A phenylalanine, its aromatic ring set on a beta strand, marked one face of the target, an ACT domain-containing protein from Dyadobacter. The binder was a nanobody (VHH).

Target sequence: MENQPAGPSRISIYASDVNNVLSRILHTFGKSRFDVHYIQIFKTEDPELKLIIVEASFPKEMMTLIISRIEKIIEVHRAFAHLEEEQETKAL

Starting nanobody: EVQLVESGGGLVQPGRSLTLSCAASGFTSPIFWAGWYRQAPGKQRELVAAIFRTAKVYADSVKGRFTISRDNAKNSIYLQMNSLRPEDTALYYCAALERGSLEPYWGQGTQVTVSS

Predicted complex (target, then binder):
């Protein structure tokens, strides 16, 4: 198996309860042993809604499953992926 | 087919302003989420601003200087960039999410360079 992680991927998560959602997200990534690079939390102008951005290394074929699991969290309003391929340029 | 086309980038001096525009076409439903990202050479692409439903969010580094807006009648997303700094230099990408999609569509990017 590859010792190197897959290239980094980012997921945006809009949620109403950051603490519970973060706990659930970290459990999901830990169970699959994905390497989390960082998590950012942004306040939106709606006080009931926060944006969580997670960057982690995982196989891109796992993206659909990961998004599906995150969207099953009751406080999550929407989750979606960012970049899907290589790091250099996206000019294709 | 869905297309996002950015425009409005360029070379400007520090302290000046630019307005980026993103023209969206081919969407079959209203855009639920739209955002602006930027990528400087050697750095990862990062969020600049986004709109989800009516909620706007900004990166800390641009709060108070940048404003995202949307014109649903023109299917366009804008980024007003005021008080530009050299660290704002980057390739700026527009992104938009169609209802039901797991991934946003991305534009080709427009270069913003802030230099004396």
């Amino acid at each position: 198996m590859e010792n190197q992680p897959a290239g980094p991927s980012r997921i945006s998560i809009y949620a109403s309860d950051v603490n519970n959602v973060l706990s659930r997200i970290l459990h999901t990534f830990g169970k699959s042993r994905f390497d989390v690079h960082y998590i950012q939390i942004f306040k939106t102008e709606d006080p009931e809604l926060k944006l969580i951005i997670v960057e982690a290394s995982f196989p891109k074929e796992m993206m659909t499953l990961i998004i599906s699991r995150i969207e099953k969290i009751i406080e999550v309003h929407r989750a979606f992926a960012h970049l899907e391929e290589e790091q250099e340029t996206k000019a294709l | 087919e869905v297309q996002l086309v950015e425009s409005g980038g360029g070379l400007v001096q520090p302290g000046r302003s630019l307005t980026l525009s993103c023209a969206a076409s081919g969407f079959t439903s209203p855009i639920f989420w739209a955002g602006w990202y930027r990528q400087a050479p050697g750095k990862q692409r990062e969020l600049v601003a986004a709109i989800f439903r009516t909620a706007k969010v900004y990166a800390d580094s641009v709060k108070g200087r940048f404003t995202i807006s949307r014109d649903n009648a023109k299917n366009s997303i804008y980024l007003q960039m005021n008080s530009l700094r050299p660290e704002d230099t980057a390739l700026y990408y527009c992104a938009a999410l169609e209802r039901g999609s797991l991934e946003p569509y991305w534009g080709q990017g427009t270069q913003v360079t802030v230099s004396s």

All structures and binding effects here came from computation, not experiment. Numbering runs sequentially along each chain, not by an antibody scheme. Each design was compared with the parent sequence, meaning the best binder so far.

The first design changed the binder's Glu103 to Asp in CDR3. The starting nanobody had no reliably modelled position on the target, so its contacts were unknown. The variant was predicted to bind less readily. The shorter acid left the pose unresolved, and Glu103 stayed.

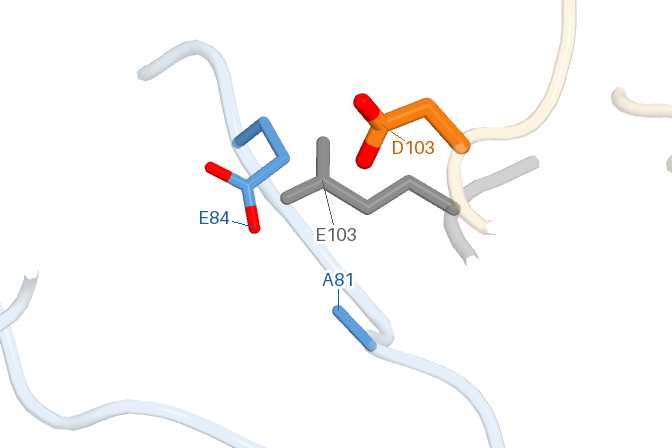
Glu103 to Asp near target Ala81 and Glu84, with the old side chain gray, the new one orange and target residues blue. Throughout, dashed lines are the polar contacts of just the one model drawn; the text follows the consensus of the predictions, so the two can differ.

In CDR2, Arg53, whose partners were likewise unknown, was mutated to Gln. This was a predicted setback for binding. A positive charge was gone, but without a settled pose no contact could explain the result.

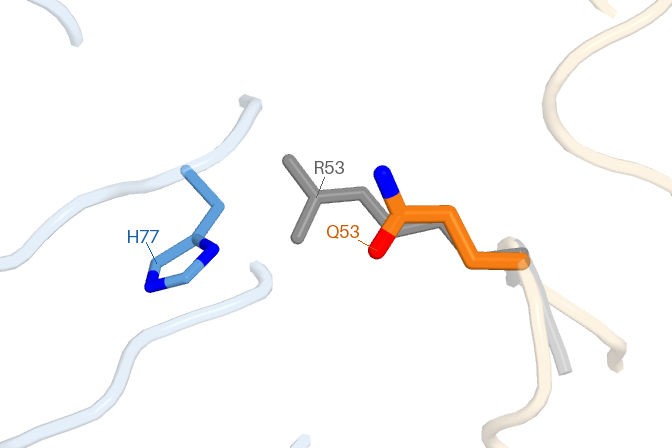
Arg53 to Gln, with target His77.

Phe52 to Met replaced the neighboring CDR2 ring, also without assigned contacts, with a flexible chain. Computed affinity sank below that of the parent sequence. The complex remained too uncertain to show why.

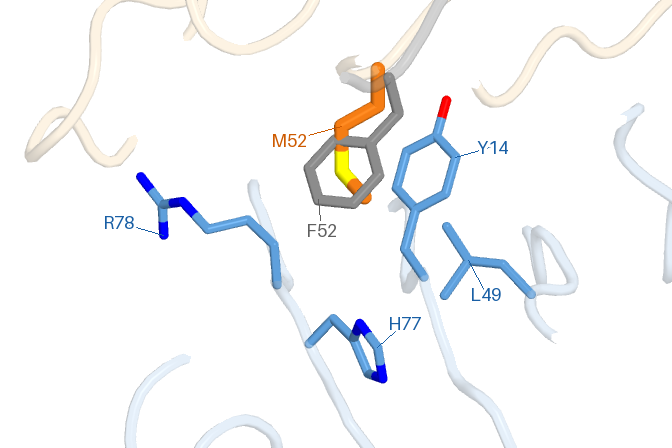
Phe52 to Met, with target Tyr14, Leu49, His77 and Arg78.

Leu102 to Pro altered another unplaced residue, in CDR3. The binder was now expected to engage the target less readily. Proline restricts the backbone and lacks an amide hydrogen, which may have mattered, though no dependable pose emerged.

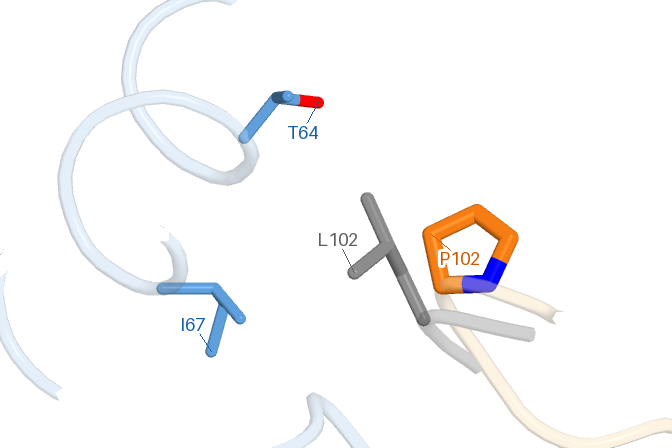
Leu102 to Pro, with target Thr64 and Ile67.

Glu103, still without known partners, was next mutated to Phe. This was a large predicted improvement and was carried forward. The nanobody now took a defined position, with Phe103 against target Met63, Ala81 and Leu83. That nonpolar patch probably suited an acid poorly, so removing the charge may have mattered as much as adding the ring, or more.

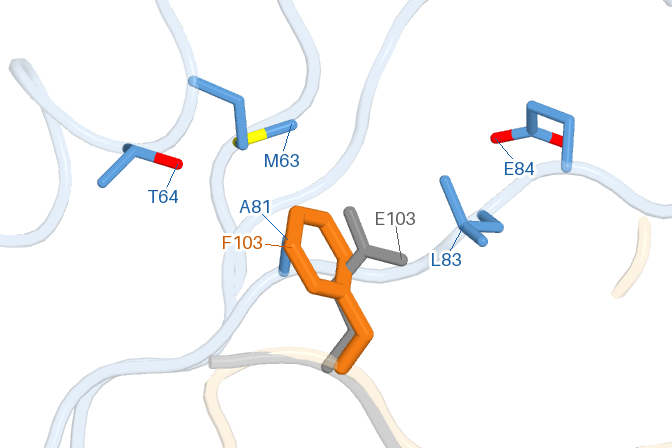
Glu103 to Phe, with target Met63, Thr64, Ala81, Leu83 and Glu84.

Gly100 to Lys added a long, positive side chain where CDR3 only grazed target Arg78. Modelled affinity stayed about level, and glycine was retained. Lysine also just brushed Arg78, suggesting a peripheral position, while binder Gln44 gained a hydrogen bond to target Arg10.

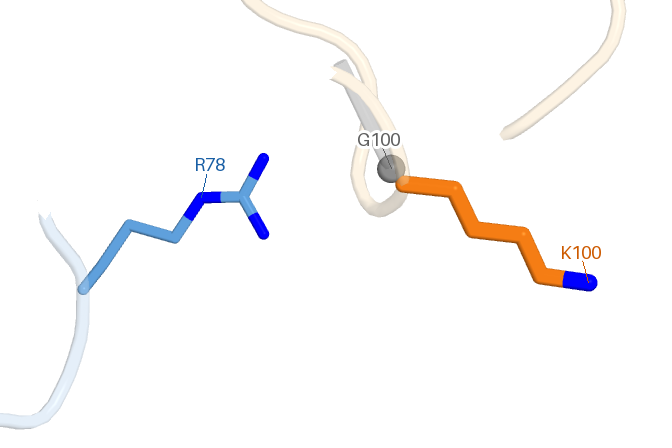
Gly100 to Lys, with target Arg78.

Val57 to Ile enlarged a CDR2 residue that rested on target Phe42 and Thr44. The binder was predicted to bind far less readily and could no longer be placed with confidence. One extra carbon may have been too much for a snug fit.

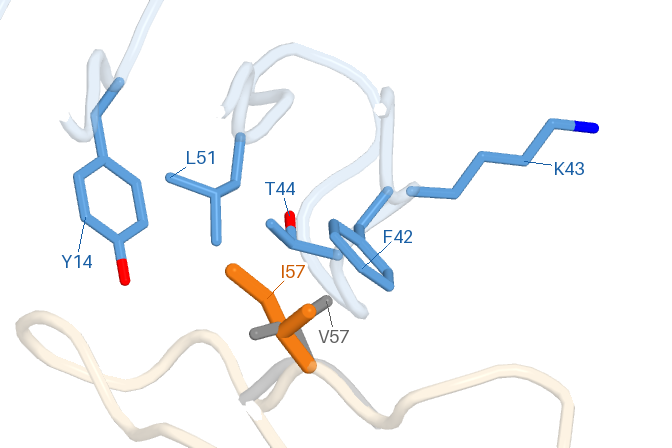
Val57 to Ile, with target Tyr14, Phe42, Lys43, Thr44 and Leu51.

Val57 to Asn put a polar group at the same contact with target Phe42 and Thr44. In the model, this was a setback. Asparagine hydrogen-bonded to target Tyr14 and still met Thr44 but left Phe42, and binder Leu47 lost its packing against target Phe42 and Ile53. The new bond apparently could not repay the lost nonpolar contact, so valine stayed.

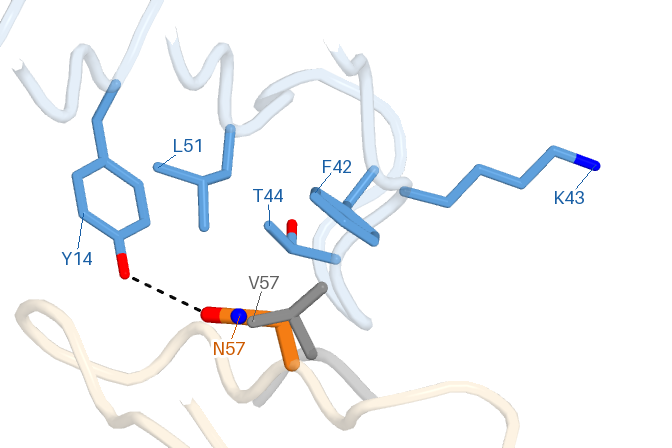
Val57 to Asn, with target Tyr14, Phe42, Lys43, Thr44 and Leu51.

Phe103 to Pro replaced the ring lying against target Met63, Ala81 and Leu83. Predicted affinity fell far below that of the parent sequence, and the defined pose disappeared. Beyond shedding side-chain contacts, proline may have bent CDR3 away from the shape this surface required.

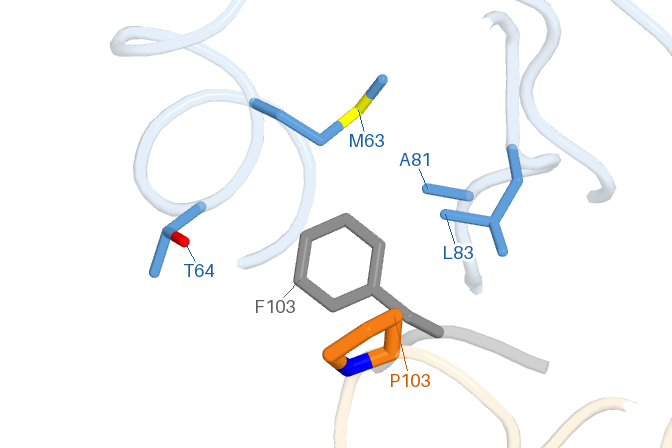
Phe103 to Pro, with target Met63, Thr64, Ala81 and Leu83.

Pro104 to Ala changed the next CDR3 residue, which leaned on target Phe80. The binder was predicted to bind more readily, and the mutation was kept. Alanine held on to Phe80, reached target His82 and formed backbone-to-backbone hydrogen bonds with target Ala81 and Leu83. Restoring an amide hydrogen probably helped the loop pair with the target's strand. Binder Trp33, Tyr37 and Tyr105 also gained packing against target His82, Arg10 and Leu83, respectively.

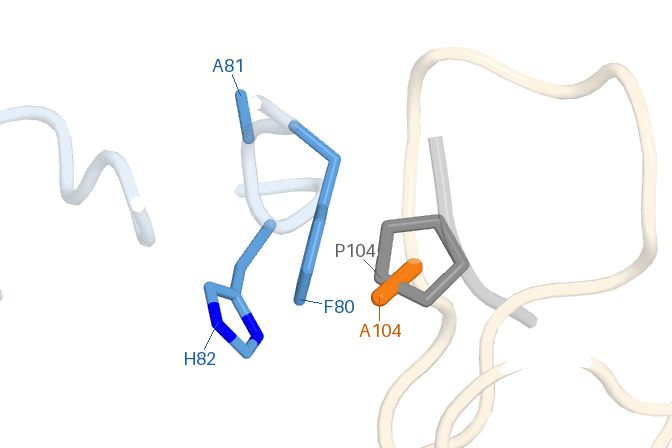
Pro104 to Ala, with target Phe80, Ala81 and His82.

Ser101 to Glu introduced an acid where the CDR3 backbone hydrogen-bonded to target Arg78. The change was computed to be neutral and was not adopted. The backbone bond persisted, and binder Arg53 gained a hydrogen bond to target His77. Glutamate formed no salt bridge with Arg78, perhaps explaining the lack of benefit.

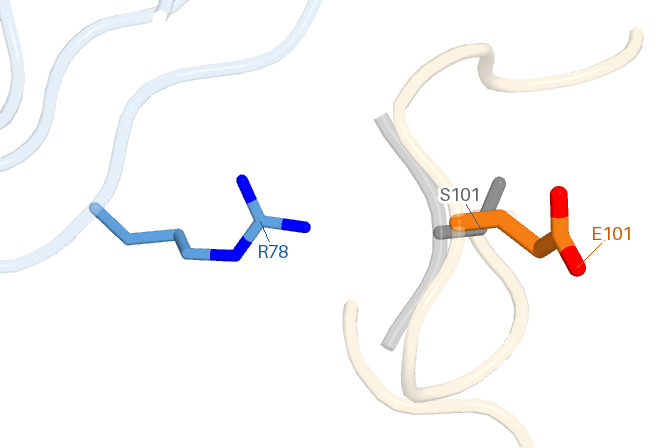
Ser101 to Glu, with target Arg78.

One design combined Phe32 to Ile and Trp33 to Phe in CDR1. Phe32 had lain against target Arg78, while Trp33 had touched target Tyr14, Phe80 and His82 and hydrogen-bonded to Tyr14. Predicted affinity rose, and both mutations entered the parent sequence. Ile32 still met Arg78, and Phe33 packed against Tyr14 and Phe80 without the hydrogen bond or the His82 contact. Binder Tyr37 traded packing against target Arg10 for a hydrogen bond to His82. Smaller side chains may have seated this face better, but neither mutation could be credited alone.

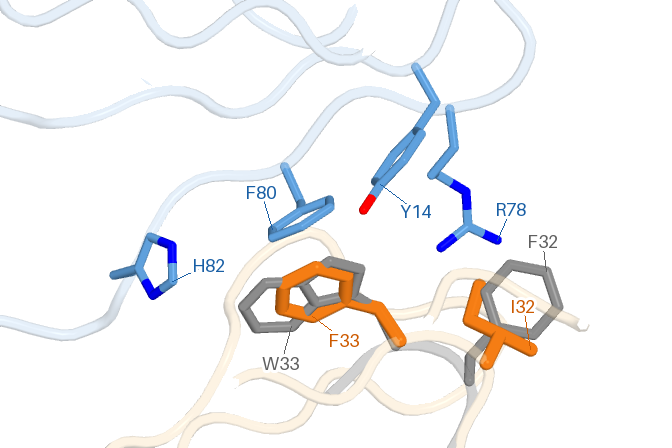
Phe32 to Ile and Trp33 to Phe, with target Tyr14, Arg78, Phe80 and His82.

Phe52 to Trp came with Arg53 to His in CDR2. Phe52 had contacted target Tyr14, Leu49 and Arg78, while Arg53 had skimmed target His77. The binder was expected to bind much as before, and neither mutation was kept. Trp52 retained Tyr14 and Arg78 but not Leu49, and His53 had no lasting partner. Binder Arg45 gained a salt bridge to target Glu85 as binder Tyr37 lost its bond to His82, so gains and losses may have cancelled.

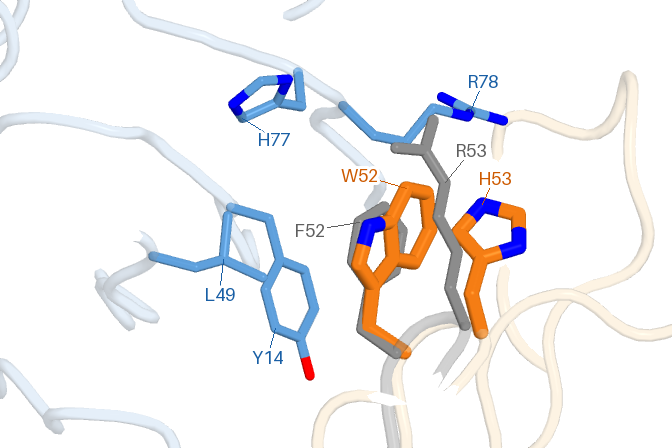
Phe52 to Trp and Arg53 to His, with target Tyr14, Leu49, His77 and Arg78.

Gly100 to Tyr placed a ring at CDR3's glancing contact with target Arg78. This was a neutral change in the prediction, and glycine stayed. Although the backbone of binder Arg99 gained a hydrogen bond to Arg78, tyrosine itself scarcely reached the target, again suggesting a position on the rim.

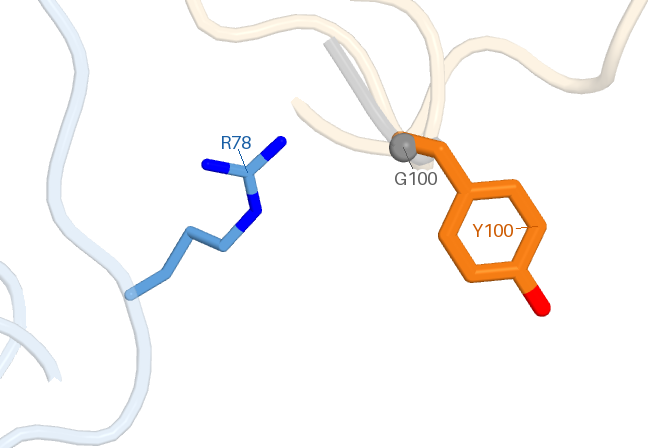
Gly100 to Tyr, with target Arg78.

Arg53 to Tyr and Ser101 to Ala altered binder residues that, in this parent sequence, only brushed target His77 and Arg78, respectively. Computed affinity stayed about level, and the pair was set aside. Tyr53 found no stable contact, Ala101 bonded to Arg78 through its backbone, and binder Tyr37 lost its bond to target His82. Neither mutated side chain appeared to contribute much.

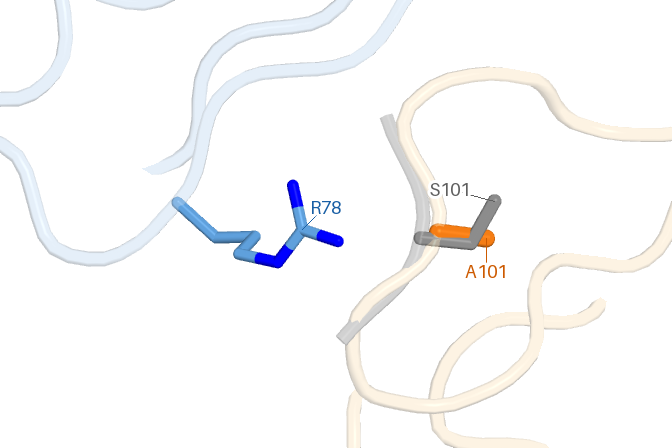
Ser101 to Ala, with target Arg78.

Phe103 to Ser put a small polar residue on the patch formed by target Met63, Ala81 and Leu83. The binder was predicted to bind about as before, and phenylalanine was retained. Serine touched Ala81 and Leu83 but not Met63. Binder Ala104 lost its His82 packing and Leu83 backbone bond, and binder Tyr37 its His82 bond. In exchange, binder Arg45 met target Glu84, and binder Trp106 hydrogen-bonded to the His82 backbone. The ring thus seemed dispensable in this background, and avoiding an acid or proline probably mattered more.

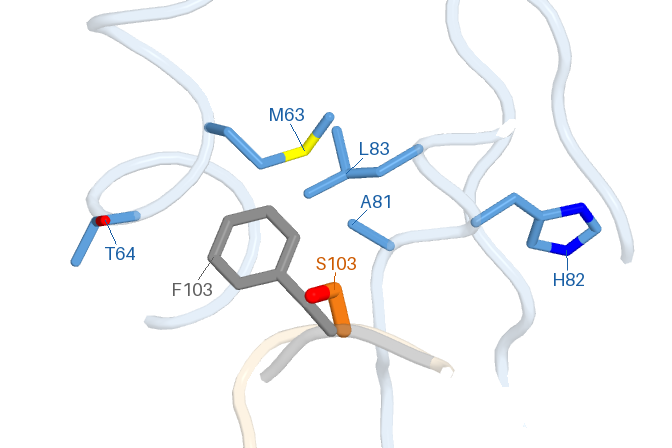
Phe103 to Ser, with target Met63, Thr64, Ala81, His82 and Leu83.

Ser101 to Tyr was paired with Ala104 to Arg in CDR3. Ser101 had grazed target Arg78, while Ala104 had sat against target Phe80 and His82 and paired with the backbone of Ala81 and Leu83. The combination was a large predicted setback and was dropped. Tyr101 made a backbone hydrogen bond to Arg78 and touched target Lys90. Arg104 kept the packing and hydrogen-bonded to target Ser12 and His82, but its backbone pairing vanished. Binder Tyr37 also lost its His82 bond, and binder Tyr105 its Leu83 contact. The bulky arginine may have pried the loop from the strand, though the two mutations were not tested separately.

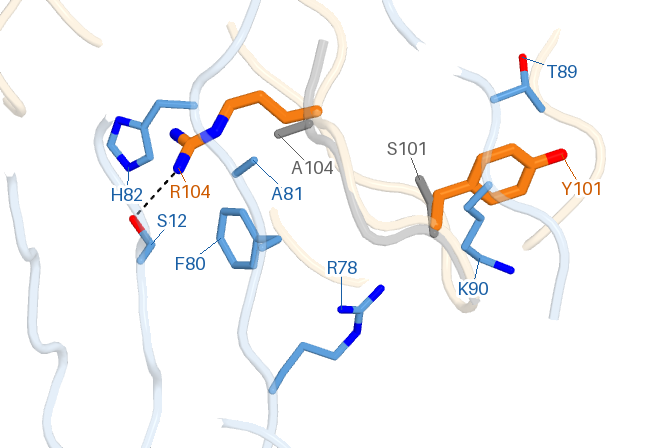
Ser101 to Tyr and Ala104 to Arg, with target Ser12, Arg78, Phe80, Ala81, His82, Thr89 and Lys90.

The best design overall carried Phe32 to Ile, Trp33 to Phe, Glu103 to Phe and Pro104 to Ala. It had a confidently modelled interface and was predicted to bind far better than the start.

Its sequence: EVQLVESGGGLVQPGRSLTLSCAASGFTSPIIFAGWYRQAPGKQRELVAAIFRTAKVYADSVKGRFTISRDNAKNSIYLQMNSLRPEDTALYYCAALERGSLFAYWGQGTQVTVSS

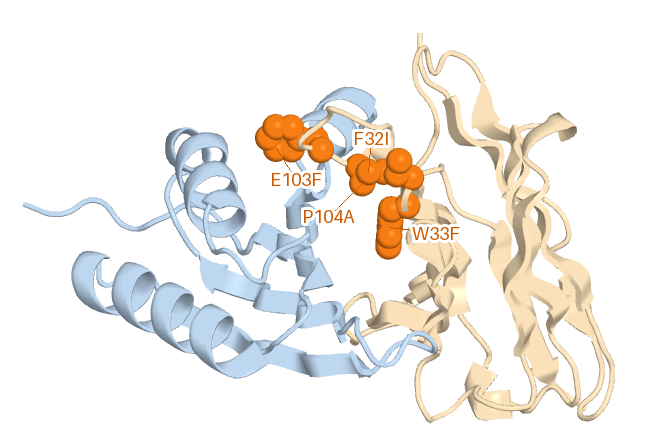
The whole final complex, with the target pale blue, the binder pale orange and side chains that differ from the start as orange spheres.

Against this target, the predictions favored a CDR3 that paired backbone to backbone with target Ala81 and Leu83. That meant leucine at binder position 102, against the target helix at Thr64 and Ile67, an uncharged residue such as phenylalanine or serine at 103, and a small alanine at 104. They also favored nonpolar cover for target Tyr14, Arg78 and Phe80, supplied by binder Ile32, Phe33, Leu97 and an aromatic residue at 52, with binder Val57 and framework Leu47 against target Phe42.

Binder positions 100 and 101 accepted several side chains without predicted gain, as did 53 in paired mutations, although glutamine there fared worse. The predictions argued against an acid at 103, proline anywhere from 102 to 104, methionine at 52, isoleucine or asparagine at 57, and the combination of Tyr101 with Arg104. New side-chain hydrogen bonds appeared to be a poor trade when they cost the packing around target Phe42 or all of the backbone pairing at binder position 104.